Scientist: The target is a Bacillaceae protein containing the C-terminal domain of the microcin J25-processing protein McjB: MMKYIQIIYETLLVNYYLKKYEFGYITELYGSKYGQLNQEGDMEKEKLTRLLNKIDKVCFWFFGNAQCLHRSLIGFKLVRKWGLPAELVIGVKKFPFGSHAWLEHDGSVVNDIQTVKESYIEVLRIGGQK

The starting design is a 63-residue minibinder: SRRRRYEAIQFLLLEGGSMSAEDYAQKIADAPNLSPEKKARLERLFEEAREALEEVFEENGIQ

This is the structural model for those sequences.
């Protein structure tokens, strides 16, 4: 099982990367390094939800808010290492103007409300199959 | 360009997301410790992000 200490390490690492490197480089690095992991496991929905909730708790502890990019990058790496083919998605919308990042697995949003897929125009997807 | 698009996405995810231009301008106007120069810069960055993503919105039928 994923322990909070490992999630804390990954949170610090992601935050360091986002401060040191350009956004595009980080998304490409995570996609190339973790997006090719094999689909060998079928994690129960309850276990996936618990992992993603732990990630959210750690991110709120460090940053005090949602930090959708941080939690989605951490989740992408850890879920992929667990053997599930999660995809990182980034969308934009005009009204109100904004951007959001989330994770998908099997066509469903797994670390946010389902309506984010409907509210945002997808502009970047990491780890996807066509 | 791709760099401008990525800079816009990063700005919106970390700084200025999920509000109208009017709401963002009001938020900046109400900030107690920002110089007029810094307020203008933040409003410019917001507008630059809108410009960088305009093609995406036009391709999807959004004005």
């Amino acid at each position: 099982m994923m322990k909070y200490i490992q999630i804390i390490y990954e949170t610090l690492l992601v935050n360091y990367y986002l401060k040191k490197y350009e956004f595009g480089y980080i998304t490409e690095l995570y996609g190339s390094k973790y997006g090719q992991l094999n689909q060998e496991g079928d994690m129960e929905k309850e276990k996936l939800t618990r992992l993603l909730n732990k990630i959210d708790k750690v991110c709120f502890w460090f940053f005090g808010n949602a930090q959708c990019l941080h939690r989605s990058l951490i989740g992408f790496k850890l879920v992929r290492k667990w053997g599930l083919p999660a995809e990182l998605v980034i969308g934009v919308k005009k009204f109100p103007f904004g951007s959001h990042a989330w994770l998908e697995h099997d066509g469903s949003v797994v670390n946010d409300i389902q309506t984010v897929k409907e509210s945002y125009i997808e502009v970047l997807r990491i780890g996807g199959q066509k | 360009s791709r760099r401008r698009r990525y800079e816009a996405i990063q700005f919106l995810l970390l700084e200025g997301g999920s509000m109208s231009a009017e709401d963002y301008a009001q938020k900046i106007a109400d900030a107690p410790n920002l110089s007029p120069e810094k307020k203008a810069r933040l409003e410019r960055l917001f507008e630059e992000a809108r410009e960088a993503l305009e093609e995406v919105f036009e391709e999807n039928g959004i004005q």

How does it sit?

Colleague: Binder helix 1 lays Y6, I9 and Q10 against target F23, with L12 and L13 along the target's F97 to H100 stretch. Helix 3 gathers F46, A49, R50, L53 and F57 around target F97, and the tail reaches target K94 and F95. All structures and outcomes here are computed, not measured.

Scientist: Should Y6L with Q10K go into the affinity-maturation round?

Colleague: Yes; the pair is predicted to boost binding and becomes the parent sequence. L6 keeps the tyrosine's contact with target F23 but leaves G24. K10 also keeps F23 and adds hydrogen bonds to the backbone of target L18 and Y21, plausibly thanks to lysine's reach. Binder E7 now engages target E22 and F23. Neither substitution can be credited alone.

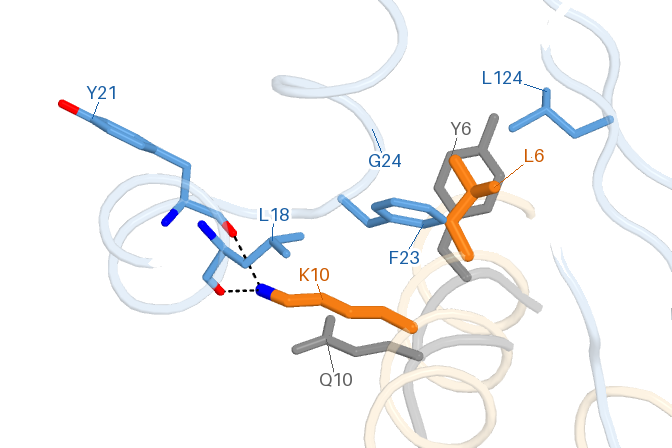
Q10K and Y6L near target L18, Y21, F23 and G24, with old side chains gray, new ones orange and target residues blue. Only one of the repeated predictions is pictured each time, with dashes for its possible hydrogen bonds; some don't hold up in repeat predictions, and the text doesn't count them.

Scientist: Before I order N60I with Q63W, do they hurt binding?

Colleague: Yes, predicted binding suffers badly. I60 still meets target I121, but W63 gives up the tail's backbone hydrogen bond to target K94. Binder F46 and A49 also lose target F97, suggesting a wider shift.

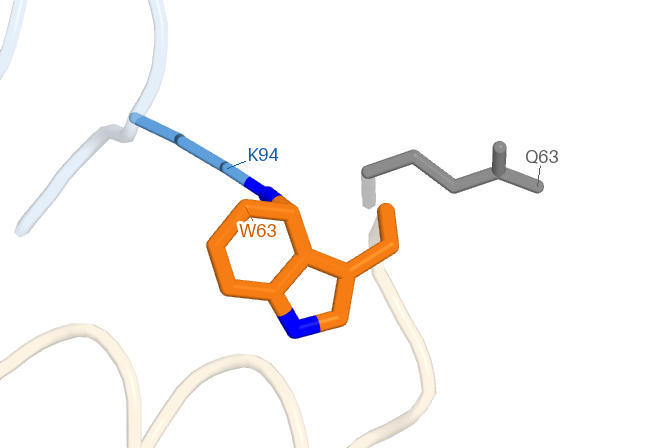
Q63W beside target K94.

Scientist: Do G17N and F46Y tend to improve or spoil binding?

Colleague: They improve it in the predictions, and both join the parent sequence. The loop glycine only grazed the target, whereas N17 rests against target G98 and hydrogen-bonds to the S99 backbone. Neighboring binder S18 gains a backbone hydrogen bond with target F97, and Y46 keeps the phenylalanine's contact there. A better anchored loop may explain the gain.

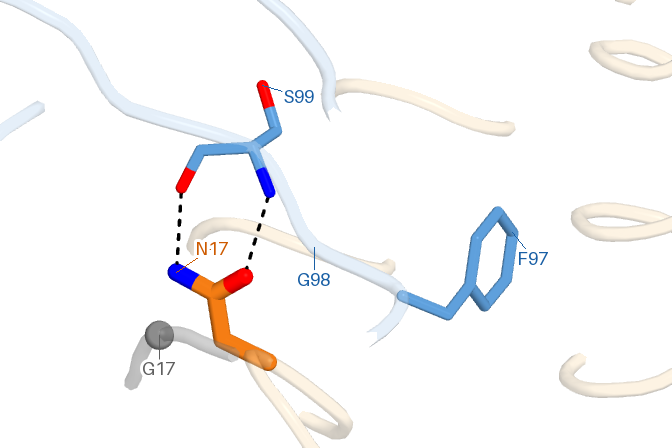
G17N beside target F97, G98 and S99.

Scientist: Do L6P, I9V, L12K and Y46F leave the target bound more firmly than the parent sequence does?

Colleague: No, far less firmly by prediction, with no reliable placement of the binder. Proline may distort helix 1, and lysine puts a charge where L12 lay along target F97 to S99, but the causes cannot be separated.

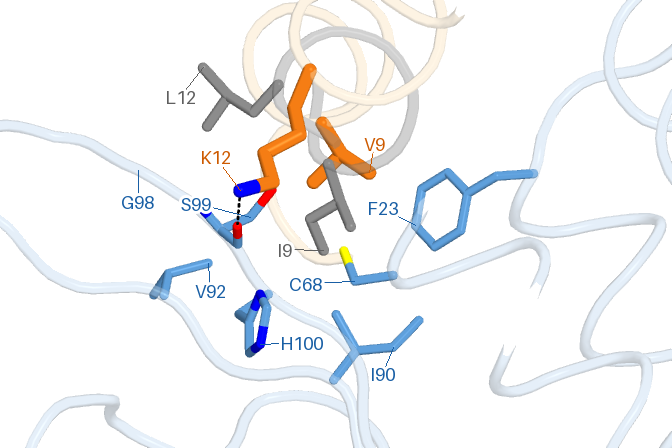
I9V and L12K with target F23, I90, V92 and G98 to H100.

Scientist: Should M19W with F57E go forward?

Colleague: No; they are predicted to undermine binding severely. F57 spanned target V92, K93, K94, F97 and I121, while glutamate merely brushes K94 and probably suits that largely nonpolar patch poorly. In the binder's loop, positions 18 and 19 both lose their backbone hydrogen bonds to target F97.

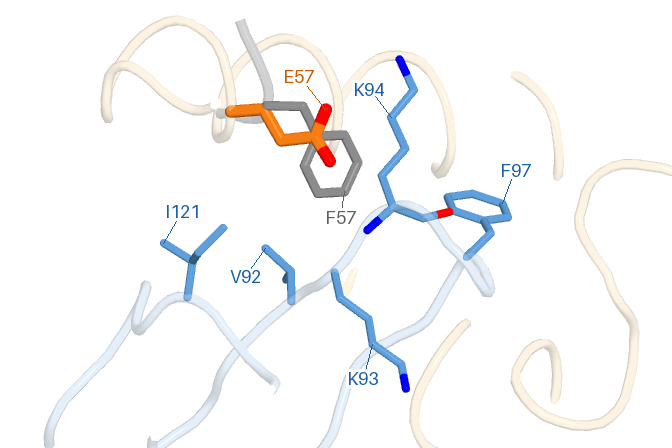
F57E among target V92, K93, K94, F97 and I121.

Scientist: Would K10I with L53V hurt?

Colleague: Yes, modelled binding drops sharply. I10 touches target F23 and L69, but its side chain cannot make lysine's hydrogen bonds to the L18 and Y21 backbone. V53 still reaches target V92 and F97, so the lost polar anchor is the more visible suspect.

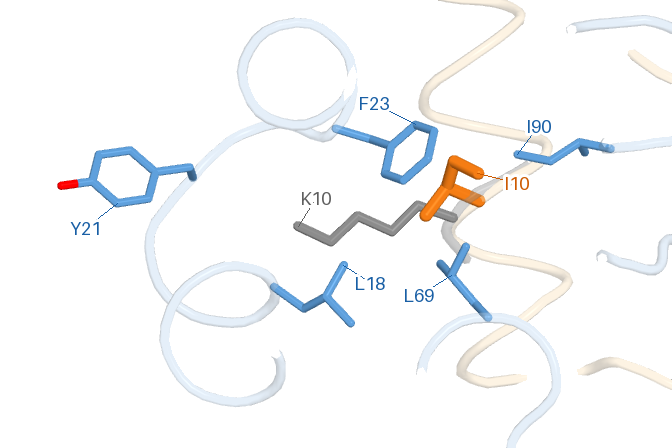
K10I near target L18, Y21, F23 and L69.

Scientist: What do I9V, L12S, A49Y and V56I do to binding?

Colleague: They are expected to spoil it badly. S12 trades leucine's broad contact with target F97 to S99 for a hydrogen bond to S99. Y49 loses target F97, while V9 and I56 only skim the surface. The new bond apparently cannot offset so much loosened packing.

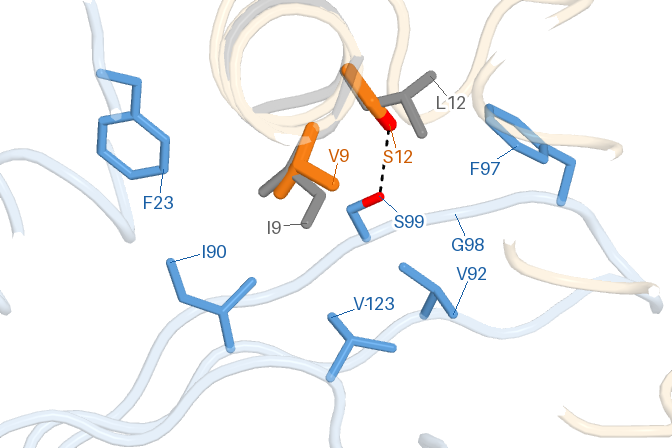
I9V and L12S with target F23, I90 and F97 to S99.

Scientist: Is the target held more firmly with L13A and F57L?

Colleague: No, much less firmly in the model. L13 touched target L69, I90, S99 and H100, and alanine keeps only L69. L57 retains target V92 to K94 but misses F97 and I121. Both remain hydrophobic, which suggests that size matters at one or both sites.

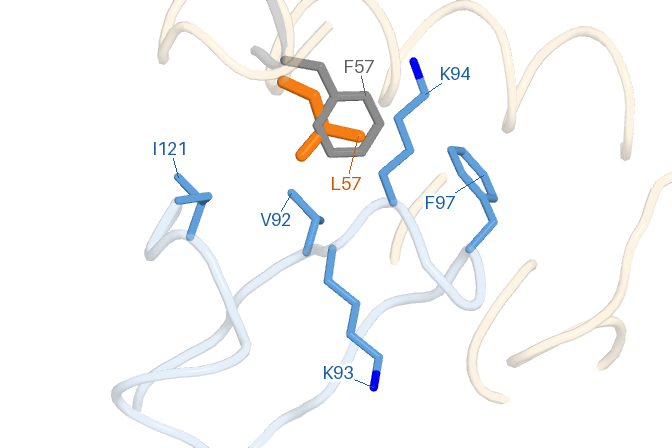
F57L among target V92, K93, K94, F97 and I121.

Scientist: Do F57D and I62D belong in the maturation round?

Colleague: No; predicted binding is far weaker. D57 forms a salt bridge with target K94 but abandons the ring's other partners, and D62 loses isoleucine's hold on target K94 and F95. Pairing charges seems a poor exchange for that nonpolar coverage.

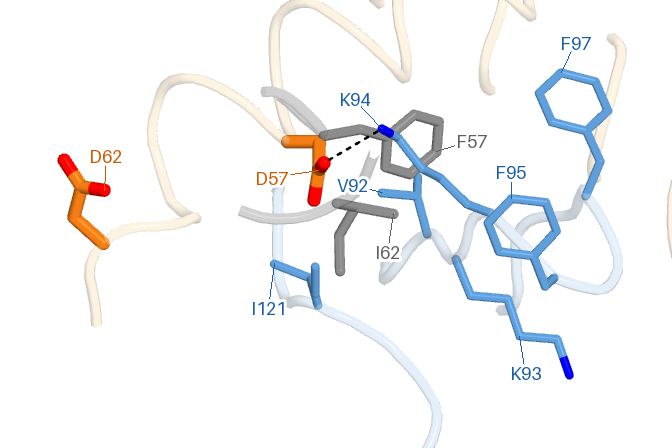
F57D and I62D near target V92 to F95, F97 and I121.

Scientist: Before I order I9V, N17R, A49R and E54K, is there any harm?

Colleague: Yes, a large predicted loss, and no trustworthy complex emerges. In the parent sequence, E54 forms a salt bridge with target K94, so lysine could bring repulsion. Arginine might also crowd the small A49 site beside target F97. Both explanations are tentative.

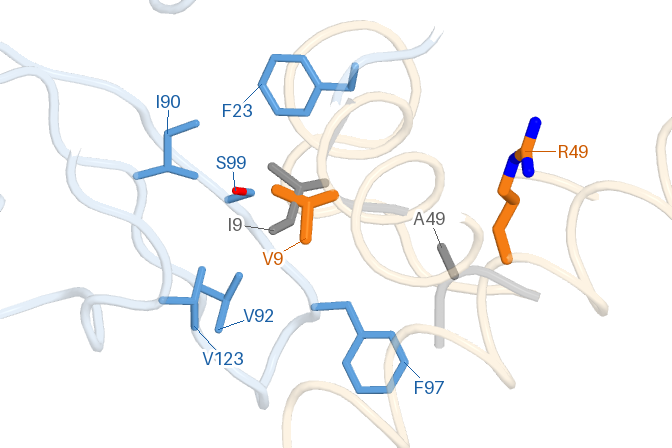
I9V and A49R with target F23, I90, F97 and V123.

Scientist: Do I9L and V56L improve binding or spoil it?

Colleague: They spoil it heavily, by prediction. L9 keeps target I90 and V123 but loses F23, and L56 still meets V123. Binder L12 slips off target G98 and S99, and M19 loses its backbone bond to F97. Even conservative changes of shape may displace neighbors.

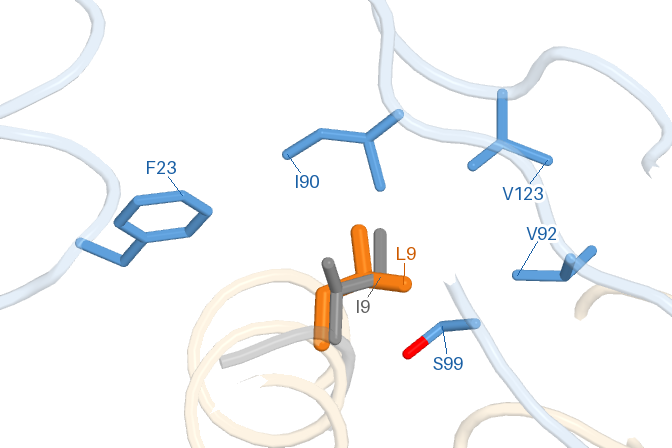
I9L near target F23, I90, V92 and V123.

Scientist: Do L12A and N17D give a firmer grip?

Colleague: No, the computed grip is far looser. A12 hardly reaches target S99, and D17 loses asparagine's contacts with G98 and S99. Unlike asparagine's amide, aspartate's carboxylate cannot donate a hydrogen bond, which may contribute.

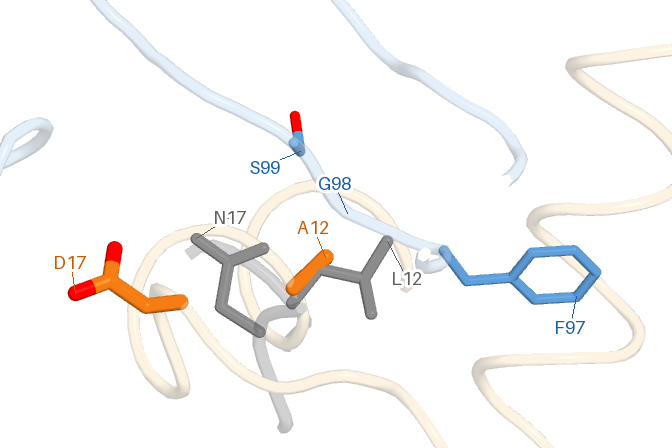
L12A and N17D beside target F97, G98 and S99.

Scientist: Should K10V with E54P advance?

Colleague: No; predicted binding falls steeply, leaving no dependable pose. Valine cannot supply lysine's bonds to the target L18 and Y21 backbone, while proline removes the charge that paired with target K94 and may kink helix 3.

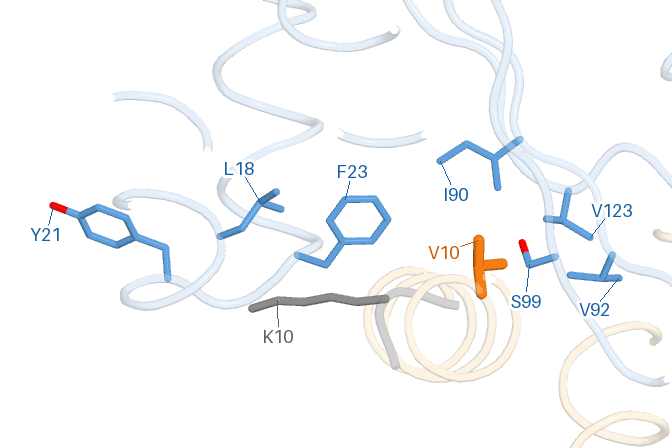
K10V laid onto the earlier design's pose, near target L18, Y21 and F23.

Scientist: Does R2E with L12Q cost anything?

Colleague: Yes, a great deal of predicted binding. Position 2 makes no lasting contact before or after, and Q12 keeps leucine's partners, target F97 to S99. Binder I9, K10 and M19 lose some contact, but the size of the drop is not well explained. Glutamine may be too polar here.

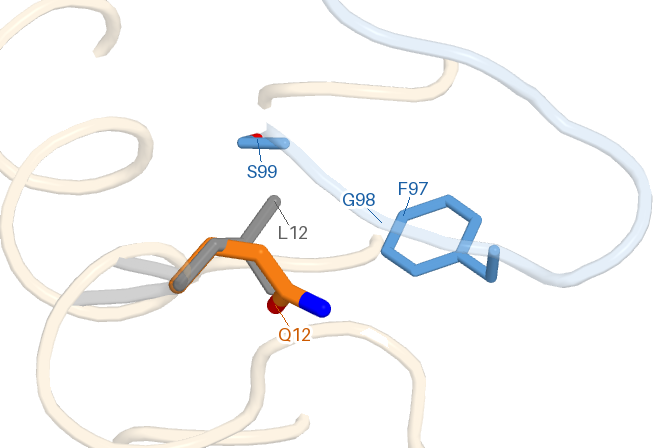
L12Q against target F97, G98 and S99.

Scientist: Which way do E7K and L12Y move binding?

Colleague: Strongly downward in the predictions. K7 loses glutamate's contact with target E22 and its hydrogen bond to the F23 backbone, although a positive charge might seem to suit E22. Y12 keeps target F97 and G98 but loses S99, perhaps because the ring fits less well.

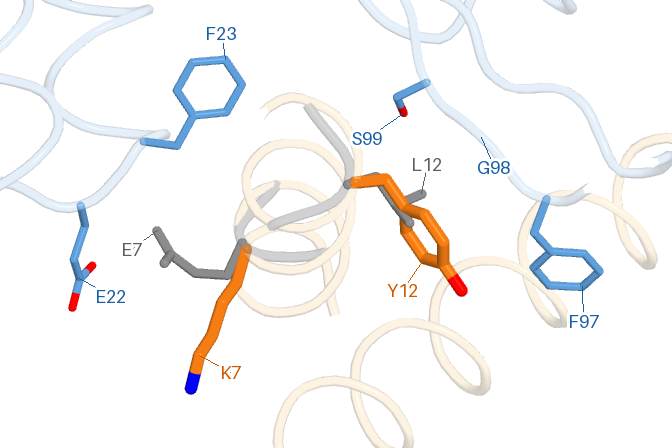
L12Y and E7K with target E22, F23 and F97 to S99.

Scientist: Do L6N, E7R, Y46E and Q63R bind more firmly than the parent sequence?

Colleague: No, less firmly, according to the model. N6 still touches target F23, and R63 keeps the backbone bond to target K94. But R7, like lysine, loses glutamate's contacts, and E46 only grazes target F97, where the tyrosine ring had rested.

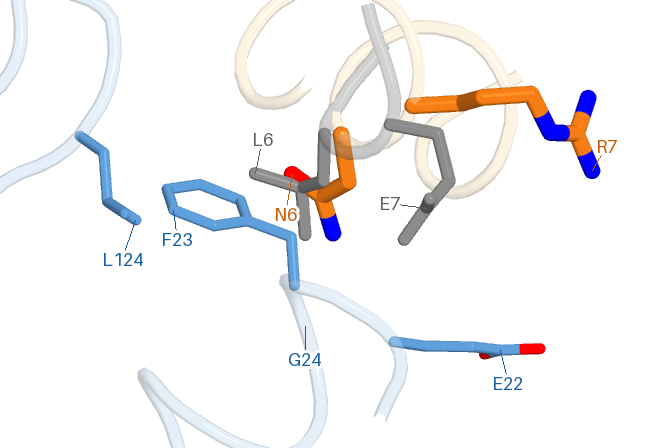
L6N and E7R near target E22, F23, G24 and L124.

Scientist: Should R2Q, I9A, I28V and I62V go into the maturation round?

Colleague: Yes; they are predicted to boost binding, and all enter the parent sequence. Q2 hydrogen-bonds to the target V123 backbone, where arginine had no steady contact. A9 gives up isoleucine's packing against target F23, I90 and V123, while binder L6 gains target L124, so helix 1 may settle differently. V28 stays off the interface, and V62 keeps target K94 and F95. No single substitution can take the credit.

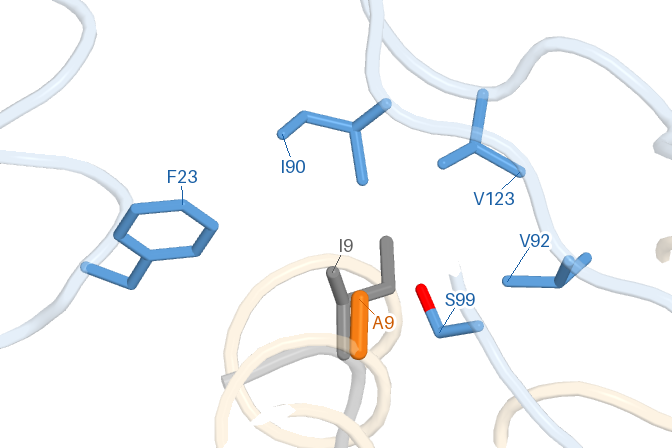
I9A near target F23, I90, V92, S99 and V123.

Scientist: Before I order L53Q with E54Q, do they hurt?

Colleague: Yes, predicted binding suffers greatly. Q53 still touches target V92 and F97, but puts a polar amide against nonpolar side chains. Q54 loses the salt bridge to target K94, and binder V62 loses target F95.

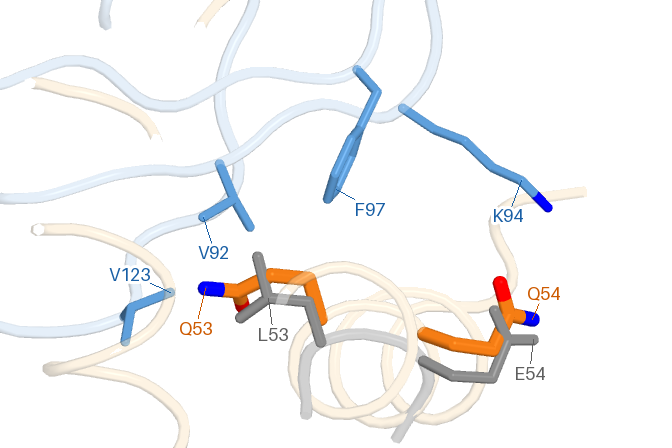
L53Q and E54Q with target V92, K94, F97 and V123.

Scientist: Which design is best overall?

Colleague: The one carrying R2Q, Y6L, I9A, Q10K, G17N, I28V, F46Y and I62V, which has a confidently modelled interface and is predicted to bind far better than the start: SQRRRLEAAKFLLLEGNSMSAEDYAQKVADAPNLSPEKKARLERLYEEAREALEEVFEENGVQ

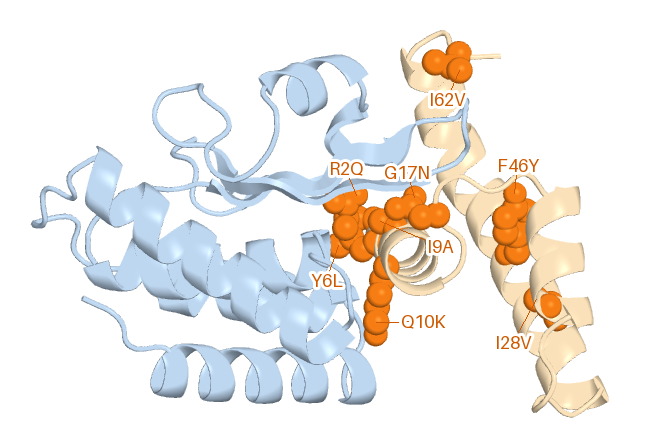
The whole final complex, with the target pale blue, the binder pale orange and side chains that differ from the start as orange spheres.

Scientist: So what does this target want from a binder?

Colleague: The predictions favor hydrophobic coverage around target F97 and V92, from binder L12, L53 and aromatic rings at 46 and 57. They also favor L13 against target L69 and H100, L6 against F23, and a nonpolar residue at 62 beside F95. Position 9 can be as small as alanine.

Around that core, they favor polar side chains reaching the target's backbone: Q2 to V123, E7 to F23, K10 to L18 and Y21, and N17 to S99. Binder E54 supplies a salt bridge to target K94.

They disfavor replacing L12, shrinking or charging F57, making position 53 polar, putting a positive charge at 7 or a branched hydrophobic residue at 10, neutralizing or reversing E54, and placing proline in the binding helices. Since the substitutions came in groups, each preference is an inference.